The target was a death-on-curing family toxin, or possibly one domain of it, from a type II toxin-antitoxin system of unclassified Armatimonadota.

Target sequence: MRQPRVLSLETIISIHDGWIARKGGSLGVWEPNVLQYAHEAQFSPYYEGLFKKAANLGGRITKEHAFVDGNKRTGYSCIQRFLALNGFSFRPSFSDAYEVFRRLALGTNVPGEITYEELAQWVEANALPLLMLESYDDD

The site was mostly helical, combining a basic region (K23, R73, R81) with aromatic residues (W19, Y76, F94, Y98) and a nonpolar patch (A84, L85, L130, L131). Strand residues S89 and F90 lay beside R91.

The starting design was an 86-residue minibinder: QIEEIRELIIQDFLALLLLYKRKQKQNQEFRREMRESKRQKGGDDDDDEEEEDEESDAIDFQIEQLEFILELLSDEEFLEAFLERQ

Co-folded model of the target and the binder:
């Protein structure tokens, strides 16, 4: 499998800082190790396939609280940007995405959590190739 | 022909971007009108804020994604690599 195009750590922080500027909250990394693990998920051989990588990128930021504020927004934006770099649009309904990210933020080993495997399946189900709209020609 | 494919895809995403920018403008006008209505009634009610944030976020995510996709599609190197993956 070819290596995916990835977000740099600086890009992830810039995405986060942009949301804070627009929506409010405090800047800052809360758990530097969590942010490092999320960044590394994009090129780790442990996460096989684009959708597992995306889920662990945005999912760790959210579920493990990488920043002081803005974790849900940053996590979601990281997923959609990583997928776009790799040829996919990310198009869940927002009510569905809101519920998924609410469950993600509950944490690990609690009733109602969403696991990284479930998140990866949900990401895959809502990712469309950028060329999907042109899948056939009637002319 | 890479340019022909690029133009078709760009037109589709541009149409979506314009749609979501219109939604953003309408959402902002609706929120302003709701705040005016609250002031005229003399109410100070915090219950409406959460739902407005969710819809505003949804629109903002779509605009951010569409703008980024359009930026990528302007990059000939990205488009060539993307088409080879198909």
């Amino acid at each position: 499998m070819r290596q995916p195009r990835v977000l740099s750590l600086e890009t992830i922080i810039s995405i986060h800082d942009g949301w804070i500027a627009r929506k409010g909250g405090s800047l800052g990394v809360w758990e530097p190790n969590v942010l490092q693990y999320a960044h590394e998920a994009q090129f780790s051989p442990y996460y096989e396939g684009l959708f597992k990588k995306a889920a662990n990128l945005g999912g760790r930021i959210t579920k493990e609280h990488a920043f002081v504020d803005g974790n849900k927004r940053t996590g979601y934006s990281c997923i959609q940007r990583f997928l776009a770099l790799n040829g996919f649009s990310f198009r869940p309904s927002f009510s569905d995405a809101y519920e998924v990210f609410r469950r993600l933020a509950l944490g690990t080993n609690v009733p109602g959590e969403i696991t990284y495997e479930e998140l990866a399946q949900w990401v895959e189900a809502n990712a469309l190739p950028l060329l999907m709209l042109e899948s056939y020609d009637d002319d | 022909q890479i340019e022909e494919i690029r133009e078709l895809i760009i037109q589709d995403f541009l149409a979506l971007l314009l749609l979501y920018k219109r939604k953003q403008k309408q959402n902002q006008e609706f929120r302003r009108e709701m705040r005016e209505s609250k002031r005229q009634k003399g109410g100070d009610d915090d219950d409406d804020e959460e739902e407005e944030d969710e819809e505003s976020d949804a629109i903002d995510f779509q605009i951010e994604q569409l703008e980024f996709i359009l930026e990528l599609l302007s990059d000939e190197e990205f488009l060539e690599a993307f088409l080879e993956r198909q």

All structures and binding effects described here were computed, and however plausible, none was measured. Substitutions refer to the binder and were made in the template, meaning the best design so far, which was kept unless a replacement is stated.

The D57→E design ranked lower than the starting sequence. In the binder's second helix, D57 had formed salt bridges with target K23 and R73. Glutamate kept the bridge to R73 and touched target F94, but lost K23, as did neighboring binder S56. With the charge unchanged, the extra methylene probably placed the carboxylate less well.

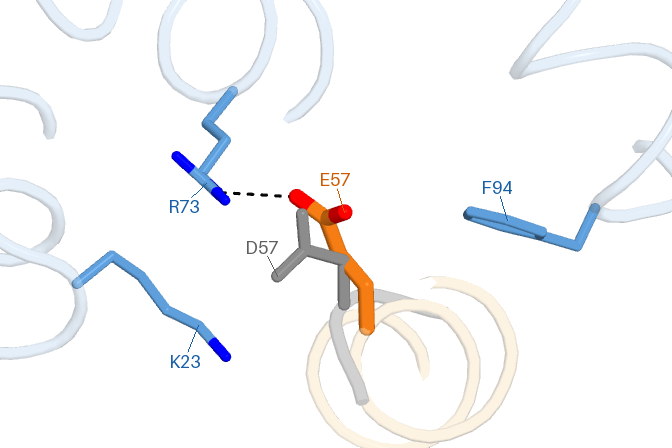
D57→E near target K23, R73 and F94, with the old side chain gray, the new one orange and target residues blue. Throughout, dashed lines are the polar contacts of just the one model drawn; the text counts only contacts that most of the models share.

A58→L was predicted to improve binding, and this design became the template. Alanine and leucine both packed against target F94, but with leucine present, binder Y20 and I59 also met that ring. The larger nonpolar side chain plausibly buried the phenylalanine more fully.

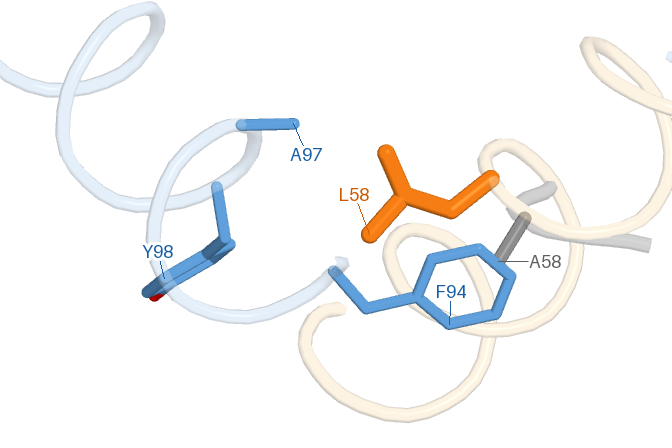
A58→L beside target F94, A97 and Y98.

With Q65→K, the modelled interface deteriorated sharply. Q65, in the second helix, had rested against target Q80, S89 and F90 and hydrogen-bonded to the F90 backbone. Lysine kept that bond and added one to S89, but brought a positive charge close to target R91, while binder Y20 and I59 left F94. Repulsion and a poorer fit may both have contributed.

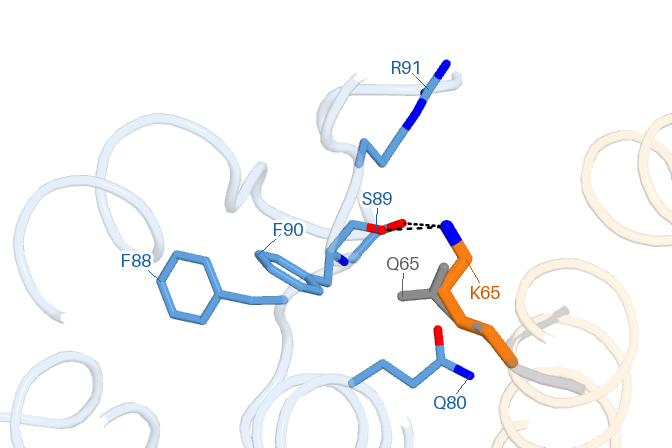
Q65→K among target Q80, S89, F90 and R91.

F78→Y left the ranking essentially unchanged. In the third helix, either ring packed against target L85 and L130. Tyrosine gave up contact with target R5 and hydrogen-bonded to the backbone of target A84, suggesting that a hydroxyl could be accommodated without net benefit.

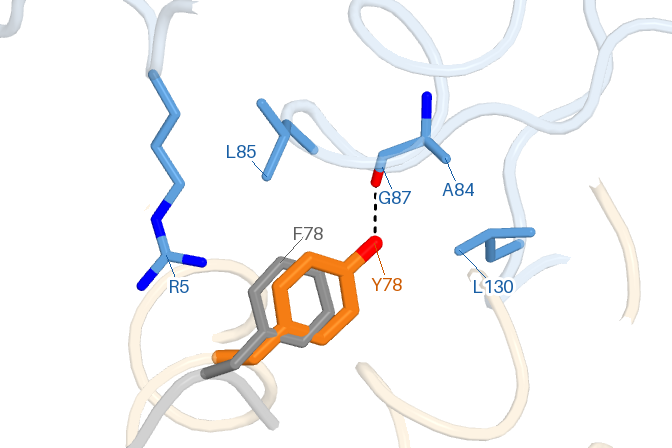
F78→Y near target R5, A84, L85 and L130.

Together, L8→F and L72→R were computed to be strongly unfavorable. F8 gave the first helix a new contact with target M132. However, L72 had covered target A84 and L85, whereas arginine found no stable partner. Replacing a hydrophobic contact with a charge was the likelier cause, although the substitutions were not tested separately.

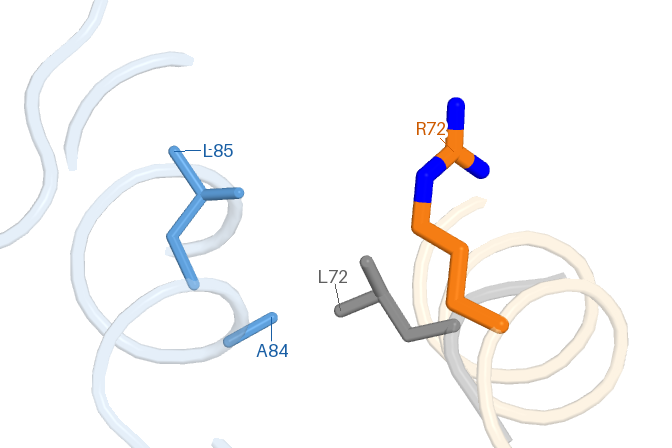
L72→R beside target A84 and L85.

The design combining Q65→E and L83→V ranked about level with the template. Glutamate retained the packing on target Q80 and the bond to the F90 backbone, and added a salt bridge with R91, though it no longer packed on S89 or F90. The shorter V83 lost touch with target L131. Gains and losses may have offset each other.

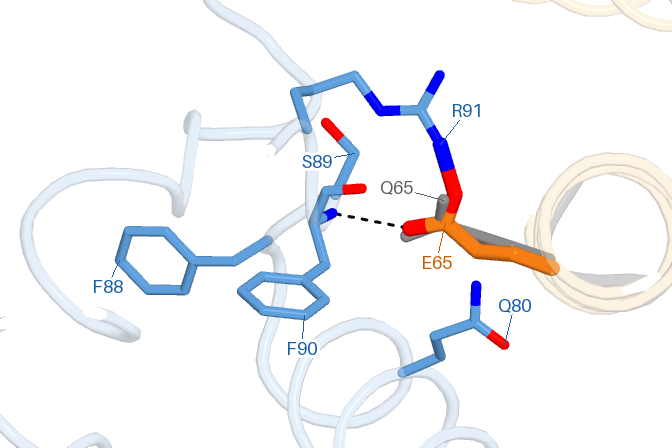
Q65→E among target Q80, S89, F90 and R91.

K23→N with F61→N was predicted to diminish binding greatly. Binder position 23 had no persistent target contact in either form. F61, by contrast, had lain against target W19, R73 and Y76, with a backbone hydrogen bond involving Q80. Asparagine still touched W19 and Y76 and bonded to S77, but lost R73 and Q80. A small amide probably could not fill the space of the ring.

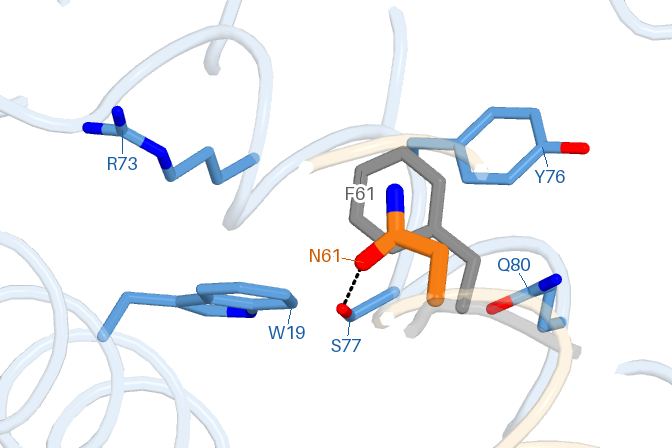
F61→N among target W19, R73, Y76, S77 and Q80.

The modelled interface deteriorated with F68→L and A81→V. F68, in the second helix, had spanned target R81, A84 and L85, and leucine no longer reached L85. Binder position 81 only grazed the target before and after, so reduced coverage at position 68 was the more likely explanation.

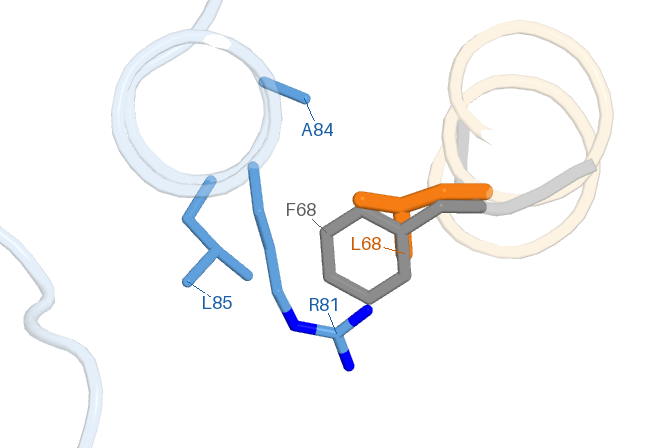
F68→L against target R81, A84 and L85.

Pairing D57→E with F68→L gave a design that ranked far lower. Its placement on the target was too uncertain for contacts to be assigned. The template's D57 engaged target K23 and R73, and its F68 covered R81, A84 and L85, so disturbing these separate regions together may have left the helix poorly anchored.

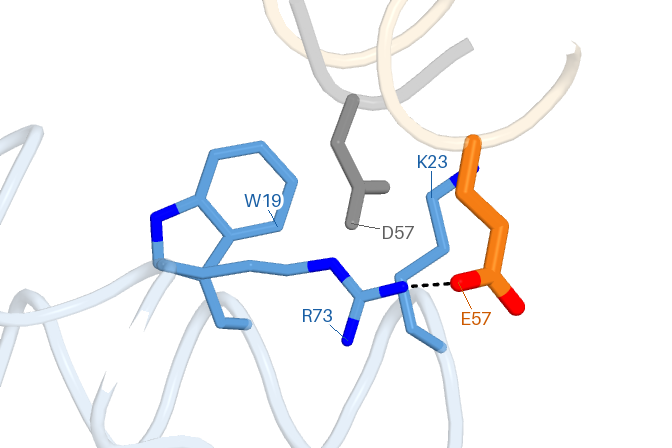
D57→E with target W19, K23 and R73.

L58→S together with F68→L was predicted to impair binding severely. Serine still touched target F94, but binder Y20, I59 and Q62 no longer did, and L68 again fell short of target L85. Both substitutions removed nonpolar surface, which probably explained the decline, though their shares could not be separated.

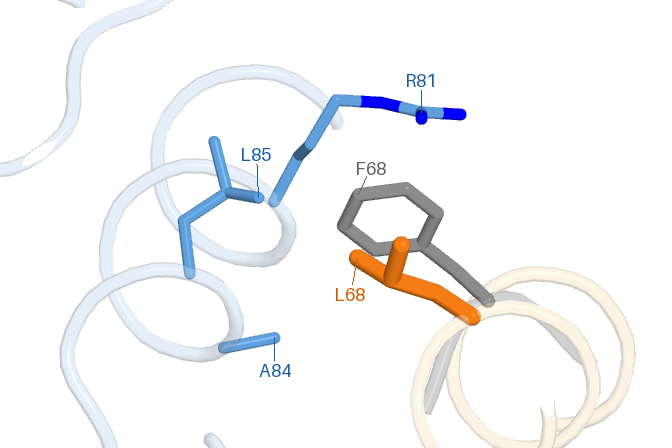
F68→L next to target R81, A84 and L85.

D12→M and L19→F, both in the first helix, were computed to be roughly neutral. Position 12 exchanged a glancing contact with target L133 for one with R91, and position 19 remained without a regular partner. Neither appeared to engage the target enough for the added hydrophobicity to matter.

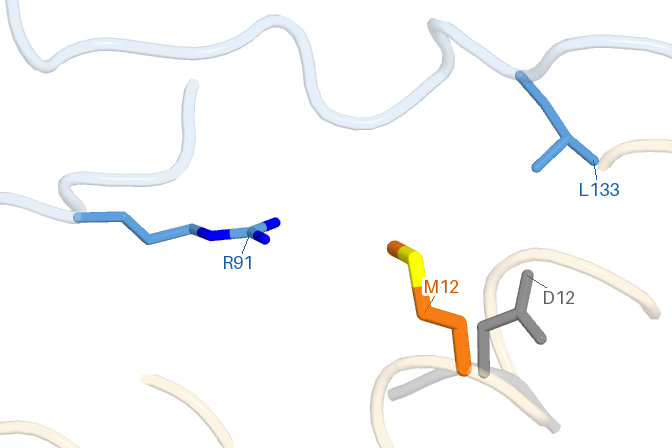
D12→M near target R91 and L133.

The modelled interface was about as good with L58→F and Q62→E as without them. F58 extended the packing from target F94 to S93 and A97, while E62 traded contact with F94 for a salt bridge to R91. Binder Y20 and I59 withdrew from F94, so the new interactions seemed to replace existing ones rather than add to them.

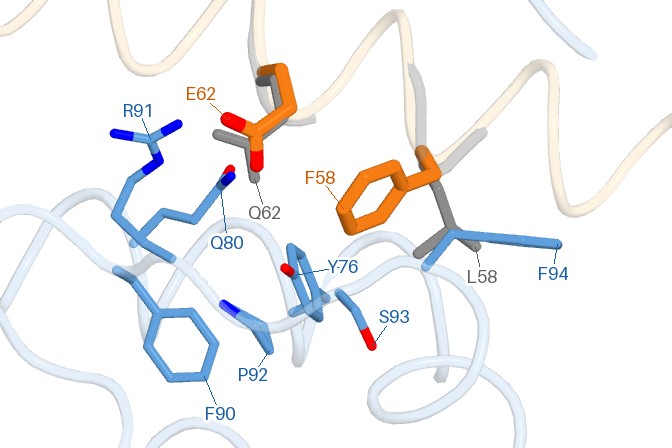
L58→F and Q62→E near target R91, S93 and F94.

D12→Q made no appreciable difference to the ranking. Aspartate had brushed target L133, and glutamine only brushed E134. As with methionine, removing the negative charge at this peripheral position appeared to matter little.

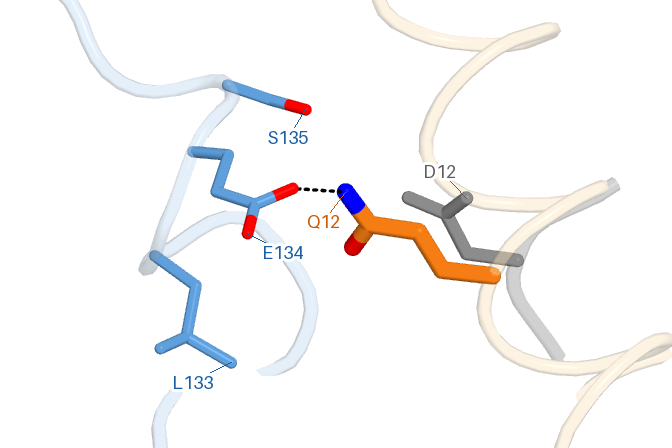
D12→Q beside target L133, E134 and S135.

Predicted binding also held steady with I69→L. In the second helix, leucine preserved the packing against target S89 and L130 and additionally reached A84, while binder Q86 lost contact with L131. The surface apparently accepted either branching pattern in an aliphatic side chain of this size.

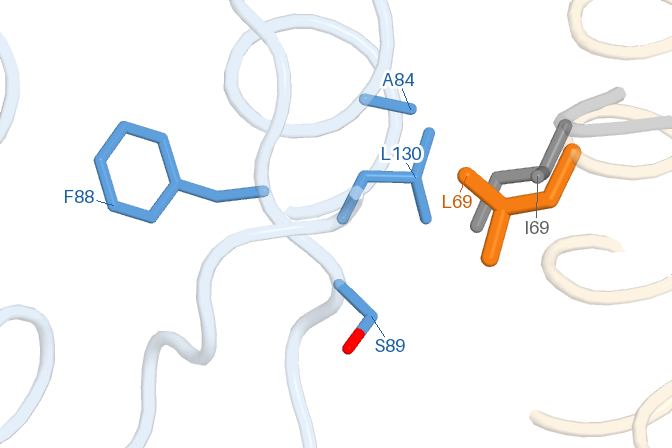
I69→L among target A84, S89 and L130.

The design carrying Q62→Y and Q86→M ranked far below the template. Tyrosine maintained contact with target F94 and added a hydrogen bond to the P92 backbone, and the terminal methionine lay against target L131 as glutamine had. Binder Y20 lost F94 and S56 lost target K23, but those losses had also occurred in a neutral design. The contacts did not explain the decline.

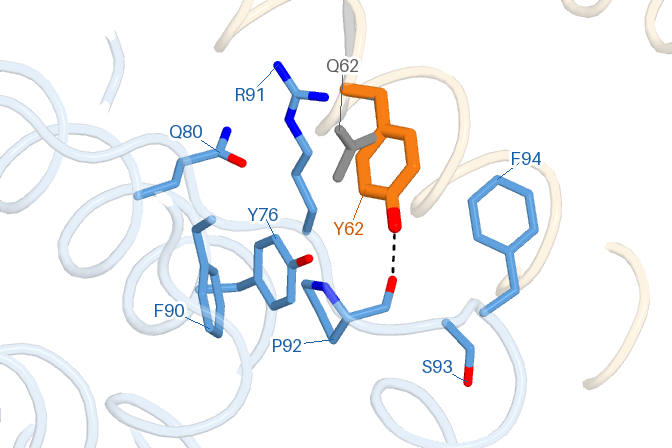
Q62→Y near target P92, S93 and F94.

Q65→V was computed to be highly unfavorable. Valine touched only target Q80, abandoning the packing on S89 and F90 and the hydrogen bond to the F90 backbone. Binder Y20 and Q62 also left target F94. A short, β-branched side chain could neither reach the strand nor bond to it. Given the lysine and glutamate results, the position seemed to need polar reach without positive charge.

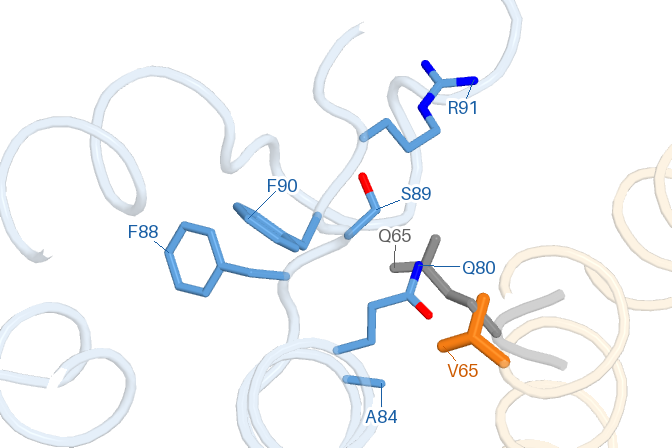
Q65→V among target Q80, S89 and F90.

R22→K combined with F82→L was predicted to boost binding, and the design became the new template. Binder position 22 stayed clear of the target, while L82, in the third helix, packed against target G87, L130 and L131 just as phenylalanine had. Leucine may have fitted more comfortably, but the unchanged contacts offered no explanation, and neither substitution could be credited alone.

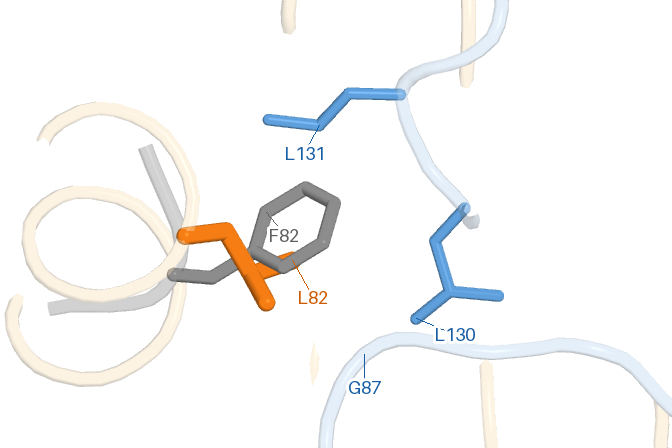
F82→L against target G87, L130 and L131.

With Y20→F, the design ranked much the same as the new template. Both rings reached from the first helix to pack against target F94, suggesting that the tyrosine hydroxyl contributed little.

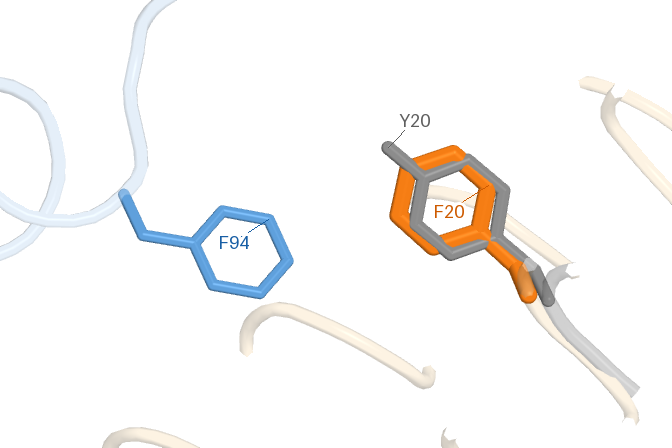
Y20→F beside target F94.

D60→M with Q65→K was predicted to impair binding. Methionine lay against target W19, R22 and K23 but could not reproduce the aspartate's salt bridge to K23. Lysine again bonded to target S89 and the F90 backbone while losing the packing on those residues. The binder shifted, and its Y20 and I59 left target F94. Because Q65→K alone had been unfavorable in the previous template, the effect of D60→M remained uncertain.

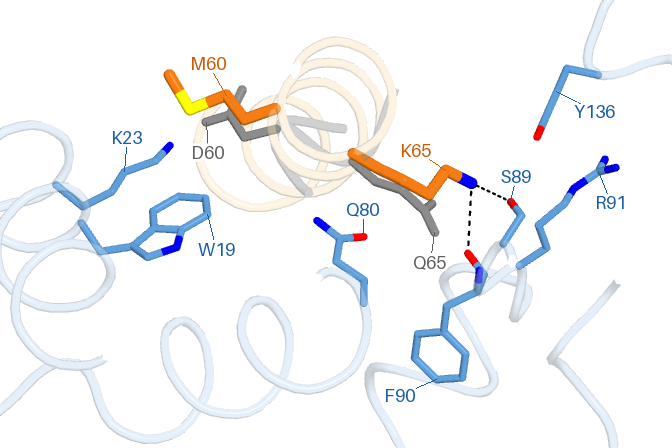
D60→M and Q65→K with target W19, K23, Q80, S89, F90 and R91.

The best design overall carried A58→L, R22→K and F82→L. It ranked far higher than the starting design, and its interface was modelled with confidence.

Final sequence: QIEEIRELIIQDFLALLLLYKKKQKQNQEFRREMRESKRQKGGDDDDDEEEEDEESDLIDFQIEQLEFILELLSDEEFLEALLERQ

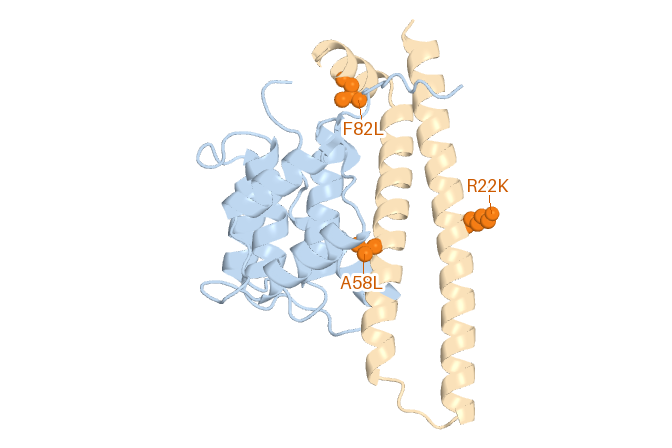
The final complex, with the target pale blue, the binder pale orange and side chains that differ from the start shown as orange spheres.

The predictions favored a binder whose second helix carried most of the interface. Its acidic residues D57, D60 and E64 faced target K23, R73 and R81, with aspartate preferred over glutamate at position 57. A sizeable hydrophobic residue at position 58 suited target F94. Glutamine at position 65 bonded to the target F90 backbone, and glutamate appeared tolerable there. Evidence from paired substitutions supported F61 against target W19, R73 and Y76, and F68 and L72 over target A84 and L85. Nonpolar side chains at positions 69, 78 and 82 covered the patch around target L130, with some latitude in shape, while either tyrosine or phenylalanine served at position 20.

The predictions disfavored lysine or valine at position 65 and, less conclusively, small polar residues at 58 or 61, leucine at 68, arginine at 72 and the pairing of Y62 with M86. Added hydrogen bonds or salt bridges brought no computed advantage where existing packing was lost.